Designing a minibinder for an RNA 2',3'-cyclic phosphodiesterase

The target, RNA 2',3'-cyclic phosphodiesterase from Methylococcus: MSALLPEPPPLRLFFALWPDAGVRETLGRLVRSLRRTVKGRWVEPDKLHLTLAFLGAVPAERLPELTAMTGDLDLPPFELALDRLEYWQRNRVLCLGASATPPLLIELVGILNSKLGRAGFPVERRPFRPHLTLARKAEAAWSAMPLKTSVTWPVDRVTLVESRLSRAGPLYLVRAEKQWRAMPEMAAMK

The starting binder, 63 residues long: MKILSASELSLQTAIAIIKNMKAEYKQLNGLKTEEDYEDLIDQAFELIGDLIDEEEIEKVIRQ

Co-folded model of the target and the binder:
């Protein structure tokens, strides 16, 4: 019996695209450039991510099911270009968006939402619109603009992430991940 | 070009997440001071601020 922990609370889970070191470095440079001119509370580089679906509060005993579901999300790798800087005035959120959503990303979210719905999880029914939050409580005089240099993200994995509270801000823990093999023959043909 | 914000289903999910976070915060830290409330609001907004605005998060957190 763990006397130091009460009965475990539900897990706060979501699916996301989580940047690798290269993408994180590129995003970090962009953030450093933007925070010189845009006031806001900026997301730490190691916490930058692109959410695909929130699951809410999930009983811990369902984690093996979701881990297995993660392993079943099978797609070829694809490229995502984050080429727009967007300010959402209602929410005061500054984020990166995509002028075109890759067809494979649309497919991934569709497969994911179908599996989640069948398993009894809430499913967003509006069209998926990729965005990566850079800052909150932000102040901008514009609503959208193209980036001078797009952030190119070679997406090769999908991640199941747990959110936990801490005194130092939210903690994000990878609970499961599916990495798709690079398709060298397809990449070489192009 | 504008990105559309959260749907009504996402709003219900966001509220459930906030209530779960509030319960977790109370259990781990206690929720007594204004600083506690602002910390919880900030962490909730960081997680789901793209689904629900800060005023609604604050409303749910403060009862």
């Amino acid at each position: 019996m763990s006397a130091l922990l009460p009965e475990p609370p539900p897990l706060r889970l979501f699916f996301a695209l989580w940047p690798d070191a290269g993408v994180r470095e590129t995003l970090g440079r962009l953030v450093r450039s933007l925070r010189r001119t845009v006031k806001g509370r900026w997301v730490e580089p190691d916490k930058l991510h692109l959410t695909l679906a929130f699951l809410g509060a999930v009983p811990a005993e369902r984690l093996p099911e979701l881990t297995a579901m993660t392993g079943d999300l099978d797609l070829p790798p694809f490229e995502l270009a984050l080429d727009r800087l967007e300010y959402w005035q209602r929410n005061r959120v500054l984020c990166l968006g995509a002028s075109a959503t890759p067809p494979l990303l649309i497919e991934l979210v569709g497969i994911l939402n179908s599996k989640l719905g069948r398993a009894g999880f809430p499913v967003e029914r509006r069209p998926f619109r990729p965005h990566l939050t850079l800052a909150r409580k932000a102040e901008a005089a514009w609503s959208a603009m193209p980036l001078k240099t797009s952030v190119t993200w070679p997406v090769d994995r999908v991640t199941l992430v747990e959110s936990r509270l801490s005194r130092a801000g939210p903690l994000y823990l990878v609970r499961a991940e599916k990495q798709w093999r690079a398709m060298p023959e397809m990449a070489a043909m192009k | 070009m504008k990105i559309l914000s959260a749907s009504e289903l996402s709003l219900q999910t966001a509220i459930a997440i906030i209530k779960n976070m509030k319960a977790e915060y109370k259990q781990l830290n206690g929720l007594k001071t204004e600083e506690d409330y602002e910390d919880l609001i900030d962490q909730a907004f960081e997680l789901i601020g793209d689904l629900i605005d800060e005023e609604e998060i604050e409303k749910v957190i403060r009862q």

The site spans several target strands and neighbouring loops. It offers nonpolar surface at Phe54, Leu165 and Pro170, and positive charge at Arg12, Arg41, Arg136 and Lys137. The binder meets it mainly with its first two helices and the following loop. All structures and outcomes here are model predictions, untested by experiment. Each round alters the parent, meaning the best design so far.

1. Glutamine in place of Asn20, isoleucine in place of Gln43 and leucine in place of Asp50 together rank lower. The pose shifts, and hydrogen bonds to the target's Ser166 backbone and His131 disappear. Nonpolar side chains cannot supply those bonds, though no one substitution can be blamed.

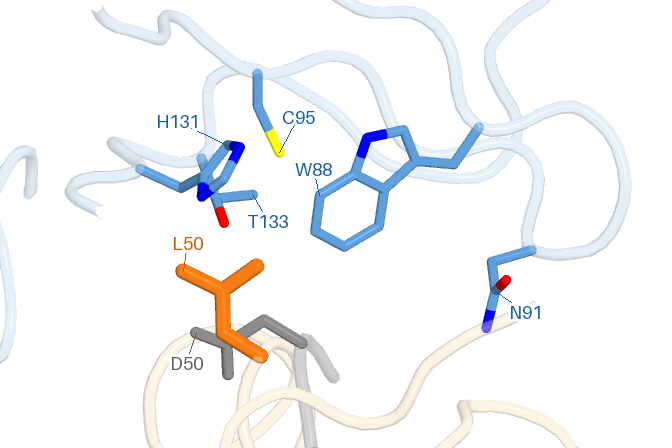
Leucine (orange) in place of Asp50 (gray), with target Trp88, His131 and Thr133 (blue). The close-ups each come from a single predicted structure, whose polar contacts are dashed; the discussion ignores those that don't recur across predictions.

2. With phenylalanine in place of Ile48, in helix 2, the design is less likely to bind, by the model. The ring still meets target Phe54, but binder Ile17 no longer does, suggesting that extra bulk disturbs shared packing.

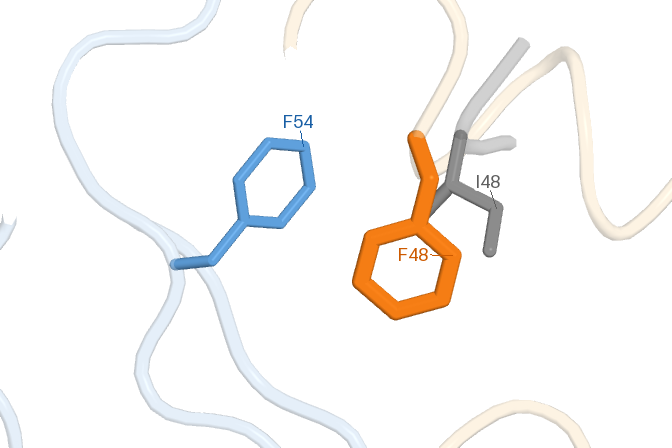
Phenylalanine in place of Ile48, beside target Phe54.

3. Leucine in place of Ile17, in helix 1, ranks lower. It keeps the target's Arg12 and Gly56 but loses Phe54. These side chains are isomers, so the position of the branch probably matters.

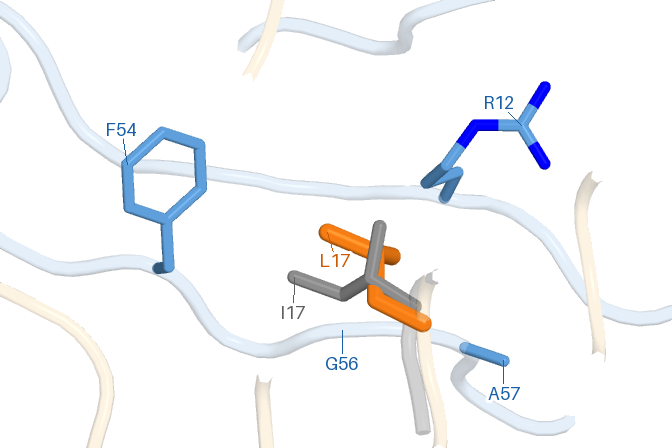
Leucine in place of Ile17, with target Arg12, Phe54 and Gly56.

4. Tryptophan in place of Asp42, in helix 2, makes binding far less likely, by the model, which cannot place the binder reliably. The aspartate pairs with target Arg41 and Lys137, salt bridges that a bulky neutral ring cannot make.

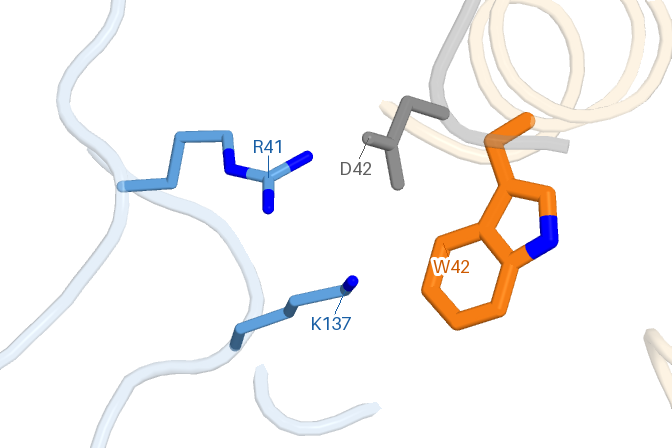
Tryptophan in place of Asp42, drawn on the parent's pose with target Arg41 and Lys137.

5. This round combines tyrosine in place of Asp36, glutamate in place of Phe45 and leucine in place of Gly49, and ranks far lower. No dependable complex emerges. In the parent, Phe45 lies against target Arg136 and Lys137, and the Gly49 backbone bonds to target Asn91. Leucine may strain that loop, but the effects cannot be separated.

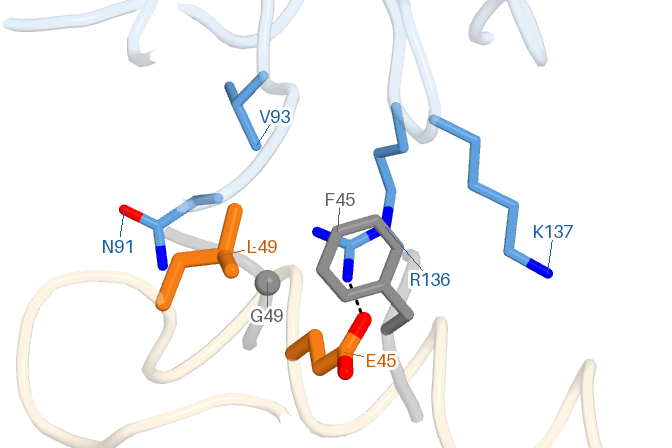
Glutamate in place of Phe45 and leucine in place of Gly49, with target Asn91, Arg136 and Lys137.

6. Leucine in place of Glu24, in helix 1, ranks far lower and leaves the pose uncertain. The glutamate forms a salt bridge with target Arg12 and a hydrogen bond to the backbone of target Leu165. Leucine can do neither, which probably removes an anchor.

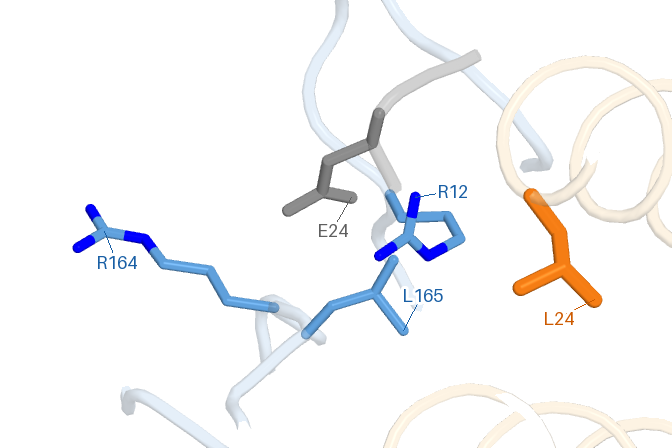
Leucine in place of Glu24, drawn on the parent's pose with target Arg12 and Leu165.

7. Aspartate in place of Glu46, in helix 2, ranks higher and is carried forward. Glutamate only rests on target Pro170; aspartate also forms a salt bridge with the target's Arg41 and engages Arg136 through packing and a backbone hydrogen bond. One methylene fewer seems to position the carboxylate better in this basic patch.

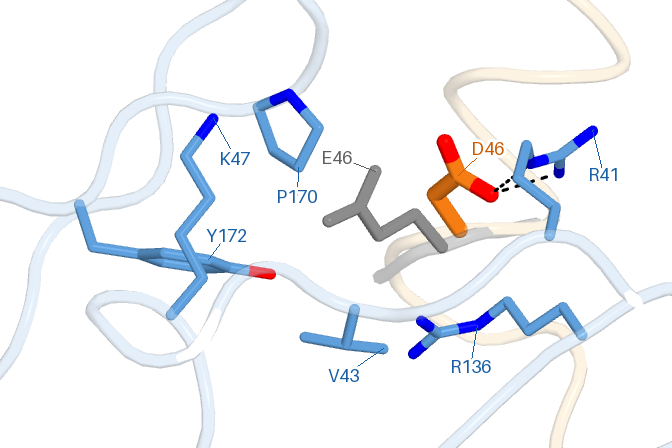
Aspartate in place of Glu46, with target Arg41, Arg136 and Pro170.

8. Asparagine in place of Thr13, in helix 1, leaves the ranking about level, so the parent stays. Asparagine settles against target Pro122, which threonine only grazes, but binder Asn20 loses its packing against target Arg12.

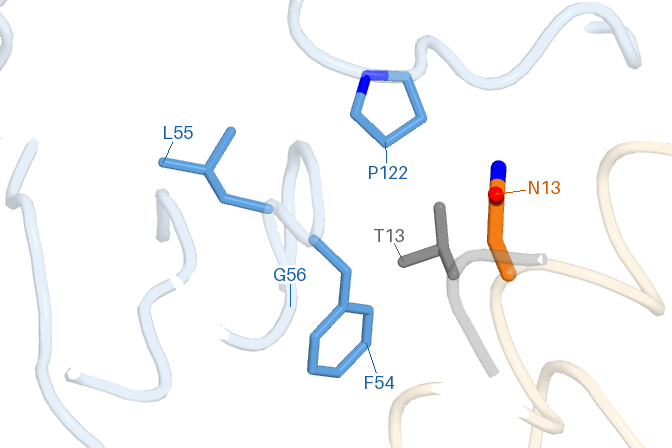
Asparagine in place of Thr13, with target Leu55 and Pro122.

9. With arginine in place of Ile3, leucine in place of Ala6 and arginine in place of Met21, the design ranks far lower. Its placement is unresolved. In the parent, the first two positions merely skim the target, whereas Met21 contacts the target's Arg12 and Leu165. Repulsion between arginines is a plausible cause, though not isolated.

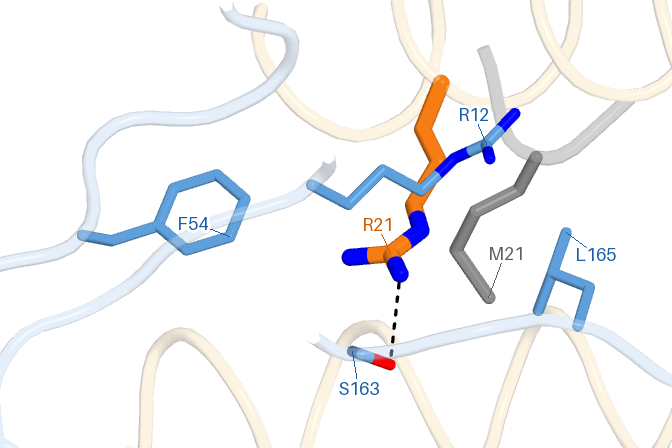
Arginine in place of Met21, with target Arg12 and Leu165.

10. Asparagine in place of Thr13, phenylalanine in place of Asn29 and alanine in place of Phe45 give a design more likely to bind, by the model, and all three enter the parent. The pose shifts. Phe29, in helix 1, lies across target Leu165, Ser166 and Arg167, where asparagine only brushed Arg167. Ala45 gives up packing against target Arg136 but keeps the backbone hydrogen bond. Since Asn13 alone changes little, the new ring is an attractive explanation, but the credit belongs to the combination.

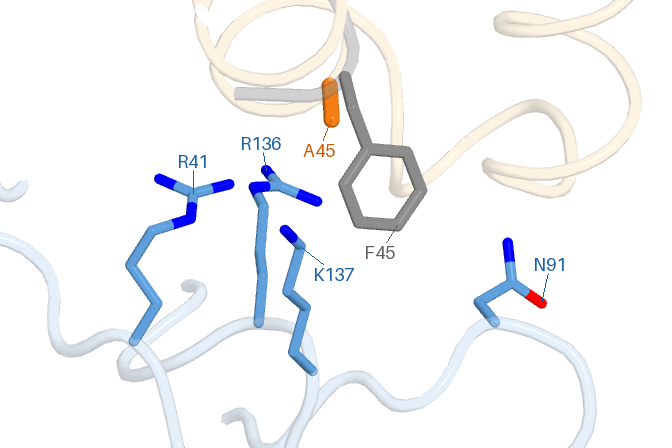
Alanine in place of Phe45, with target Arg136 and Lys137.

11. Tryptophan in place of Asp50, in the loop after helix 2, ranks about the same and is not kept. Hydrogen bonds to target His131 and Thr133 go, as does a salt bridge to Arg136. Packing on His131 survives, and new contacts, including a salt bridge from binder Asp42 to target Arg136, may compensate.

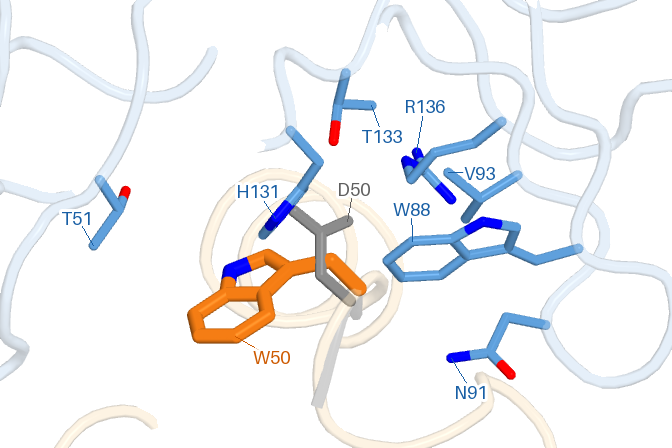
Tryptophan in place of Asp50, with target His131, Thr133 and Arg136.

12. With threonine in place of Ile17, the design ranks higher and becomes the parent. Isoleucine by now contacts only target Gly56; threonine also reaches Arg12 and Phe54, and binder Asn13 gains a hydrogen bond to the target's Leu55 backbone. Unlike leucine, threonine keeps the branch at the beta carbon, and its smaller size may let the helix sit closer.

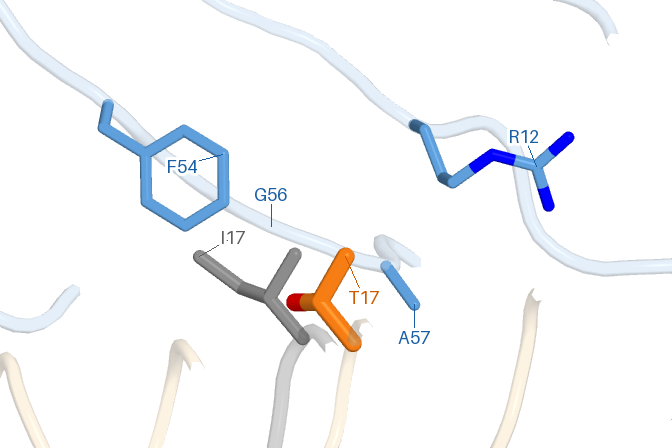
Threonine in place of Ile17, with target Arg12, Phe54 and Gly56.

13. Arginine in place of Leu9, in helix 1, hardly moves the ranking, and the parent stands. Leucine has no consistent partner and arginine only grazes target Pro122, as expected of a peripheral position.

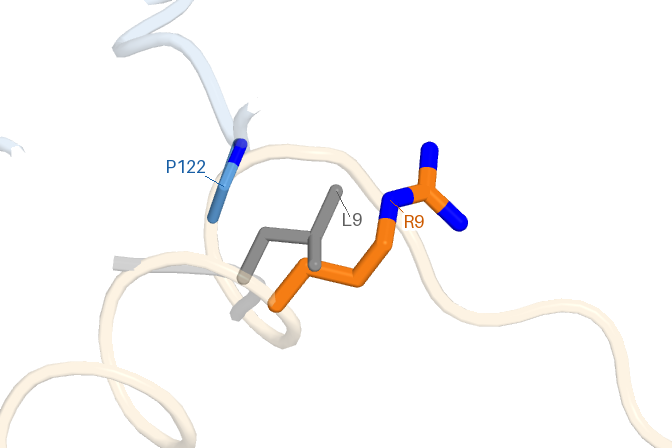
Arginine in place of Leu9, near target Pro122.

14. Asparagine in place of Ser7, in the opening loop, ranks about level and is set aside. It trades a glancing contact with target Glu124 for a hydrogen bond and packing with target Arg126. The contacts do not explain why this brings no gain.

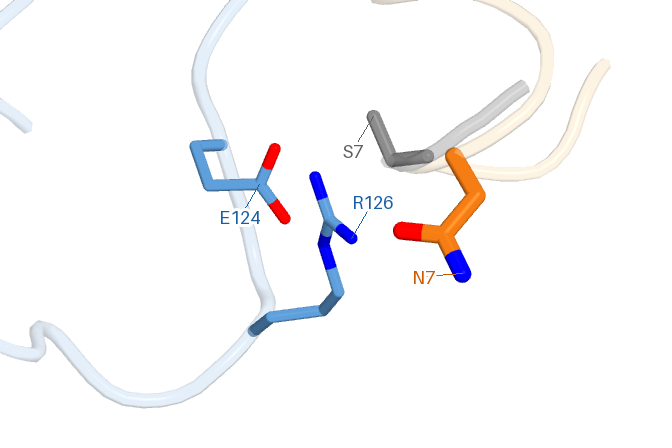
Asparagine in place of Ser7, with target Glu124 and Arg126.

15. Isoleucine in place of Lys2, isoleucine in place of Asn13 and lysine in place of Phe29 make binding less likely, by the model. Position 2 has no regular partner either way. Ile13 loses the bond to target Leu55, and Lys29 forfeits the ring's packing while bringing positive charge near target Arg167. Either could account for the drop.

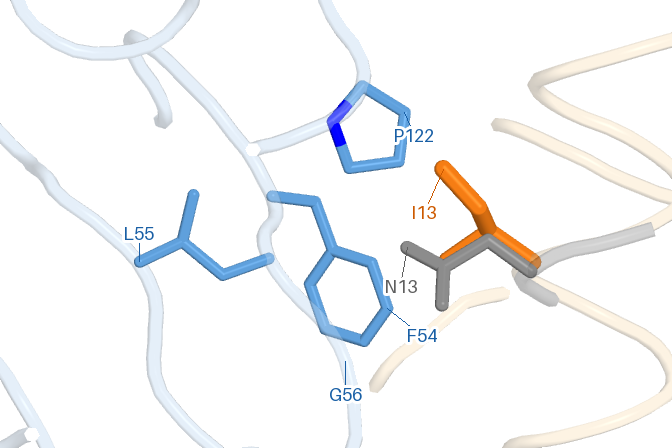
Isoleucine in place of Asn13, with target Phe54, Leu55 and Pro122.

16. A design with glutamine in place of Met1, glutamate in place of Asp46 and glutamate in place of Ile52 ranks lower. Positions 1 and 52 have little or no contact before or after, while Glu46 loses the salt bridges to target Arg41 and Arg136. Read with round 7, this points to the longer acid as the likely cause.

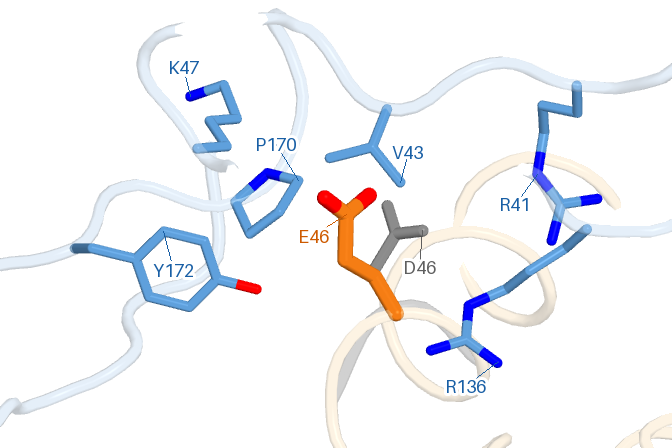
Glutamate in place of Asp46, with target Arg41, Arg136 and Pro170.

The best design overall comes from round 12: MKILSASELSLQNAIATIKNMKAEYKQLFGLKTEEDYEDLIDQAADLIGDLIDEEEIEKVIRQ

It carries Asn13, Thr17, Phe29, Ala45 and Asp46, ranks far higher than the start, and has a confidently predicted interface.

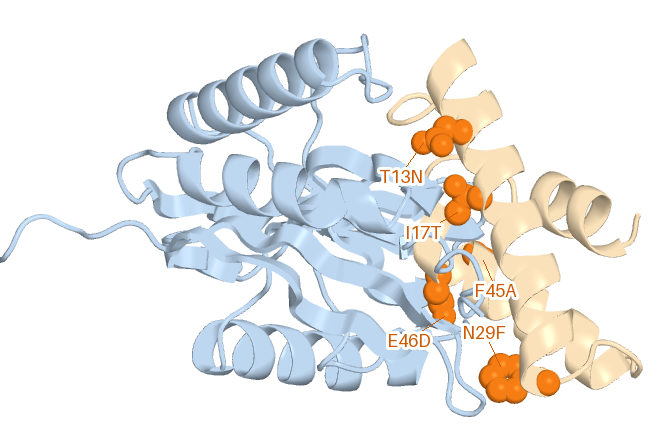
The final complex, target pale blue and binder pale orange, with side chains that differ from the start as orange spheres.

The predictions favor a binder that meets this target's basic residues with well-placed acids: Glu24 for target Arg12, Asp42 for target Arg41 and Lys137, and the short Asp46 for target Arg41 and Arg136. They also favor snug packing around target Phe54, supplied by a small beta-branched residue at 17 together with Leu47, Ile48 and Leu51. An aromatic ring at 29 and a hydrogen-bonding amide at 13 look useful, though their support comes from combinations. Binder positions 7, 9 and 50 tolerate the substitutions tried singly. The things to avoid are nonpolar replacements at 24 and 42, a longer acid at 46, leucine at 17, extra bulk at 48 and, less certainly, positive charge at 21 or 29.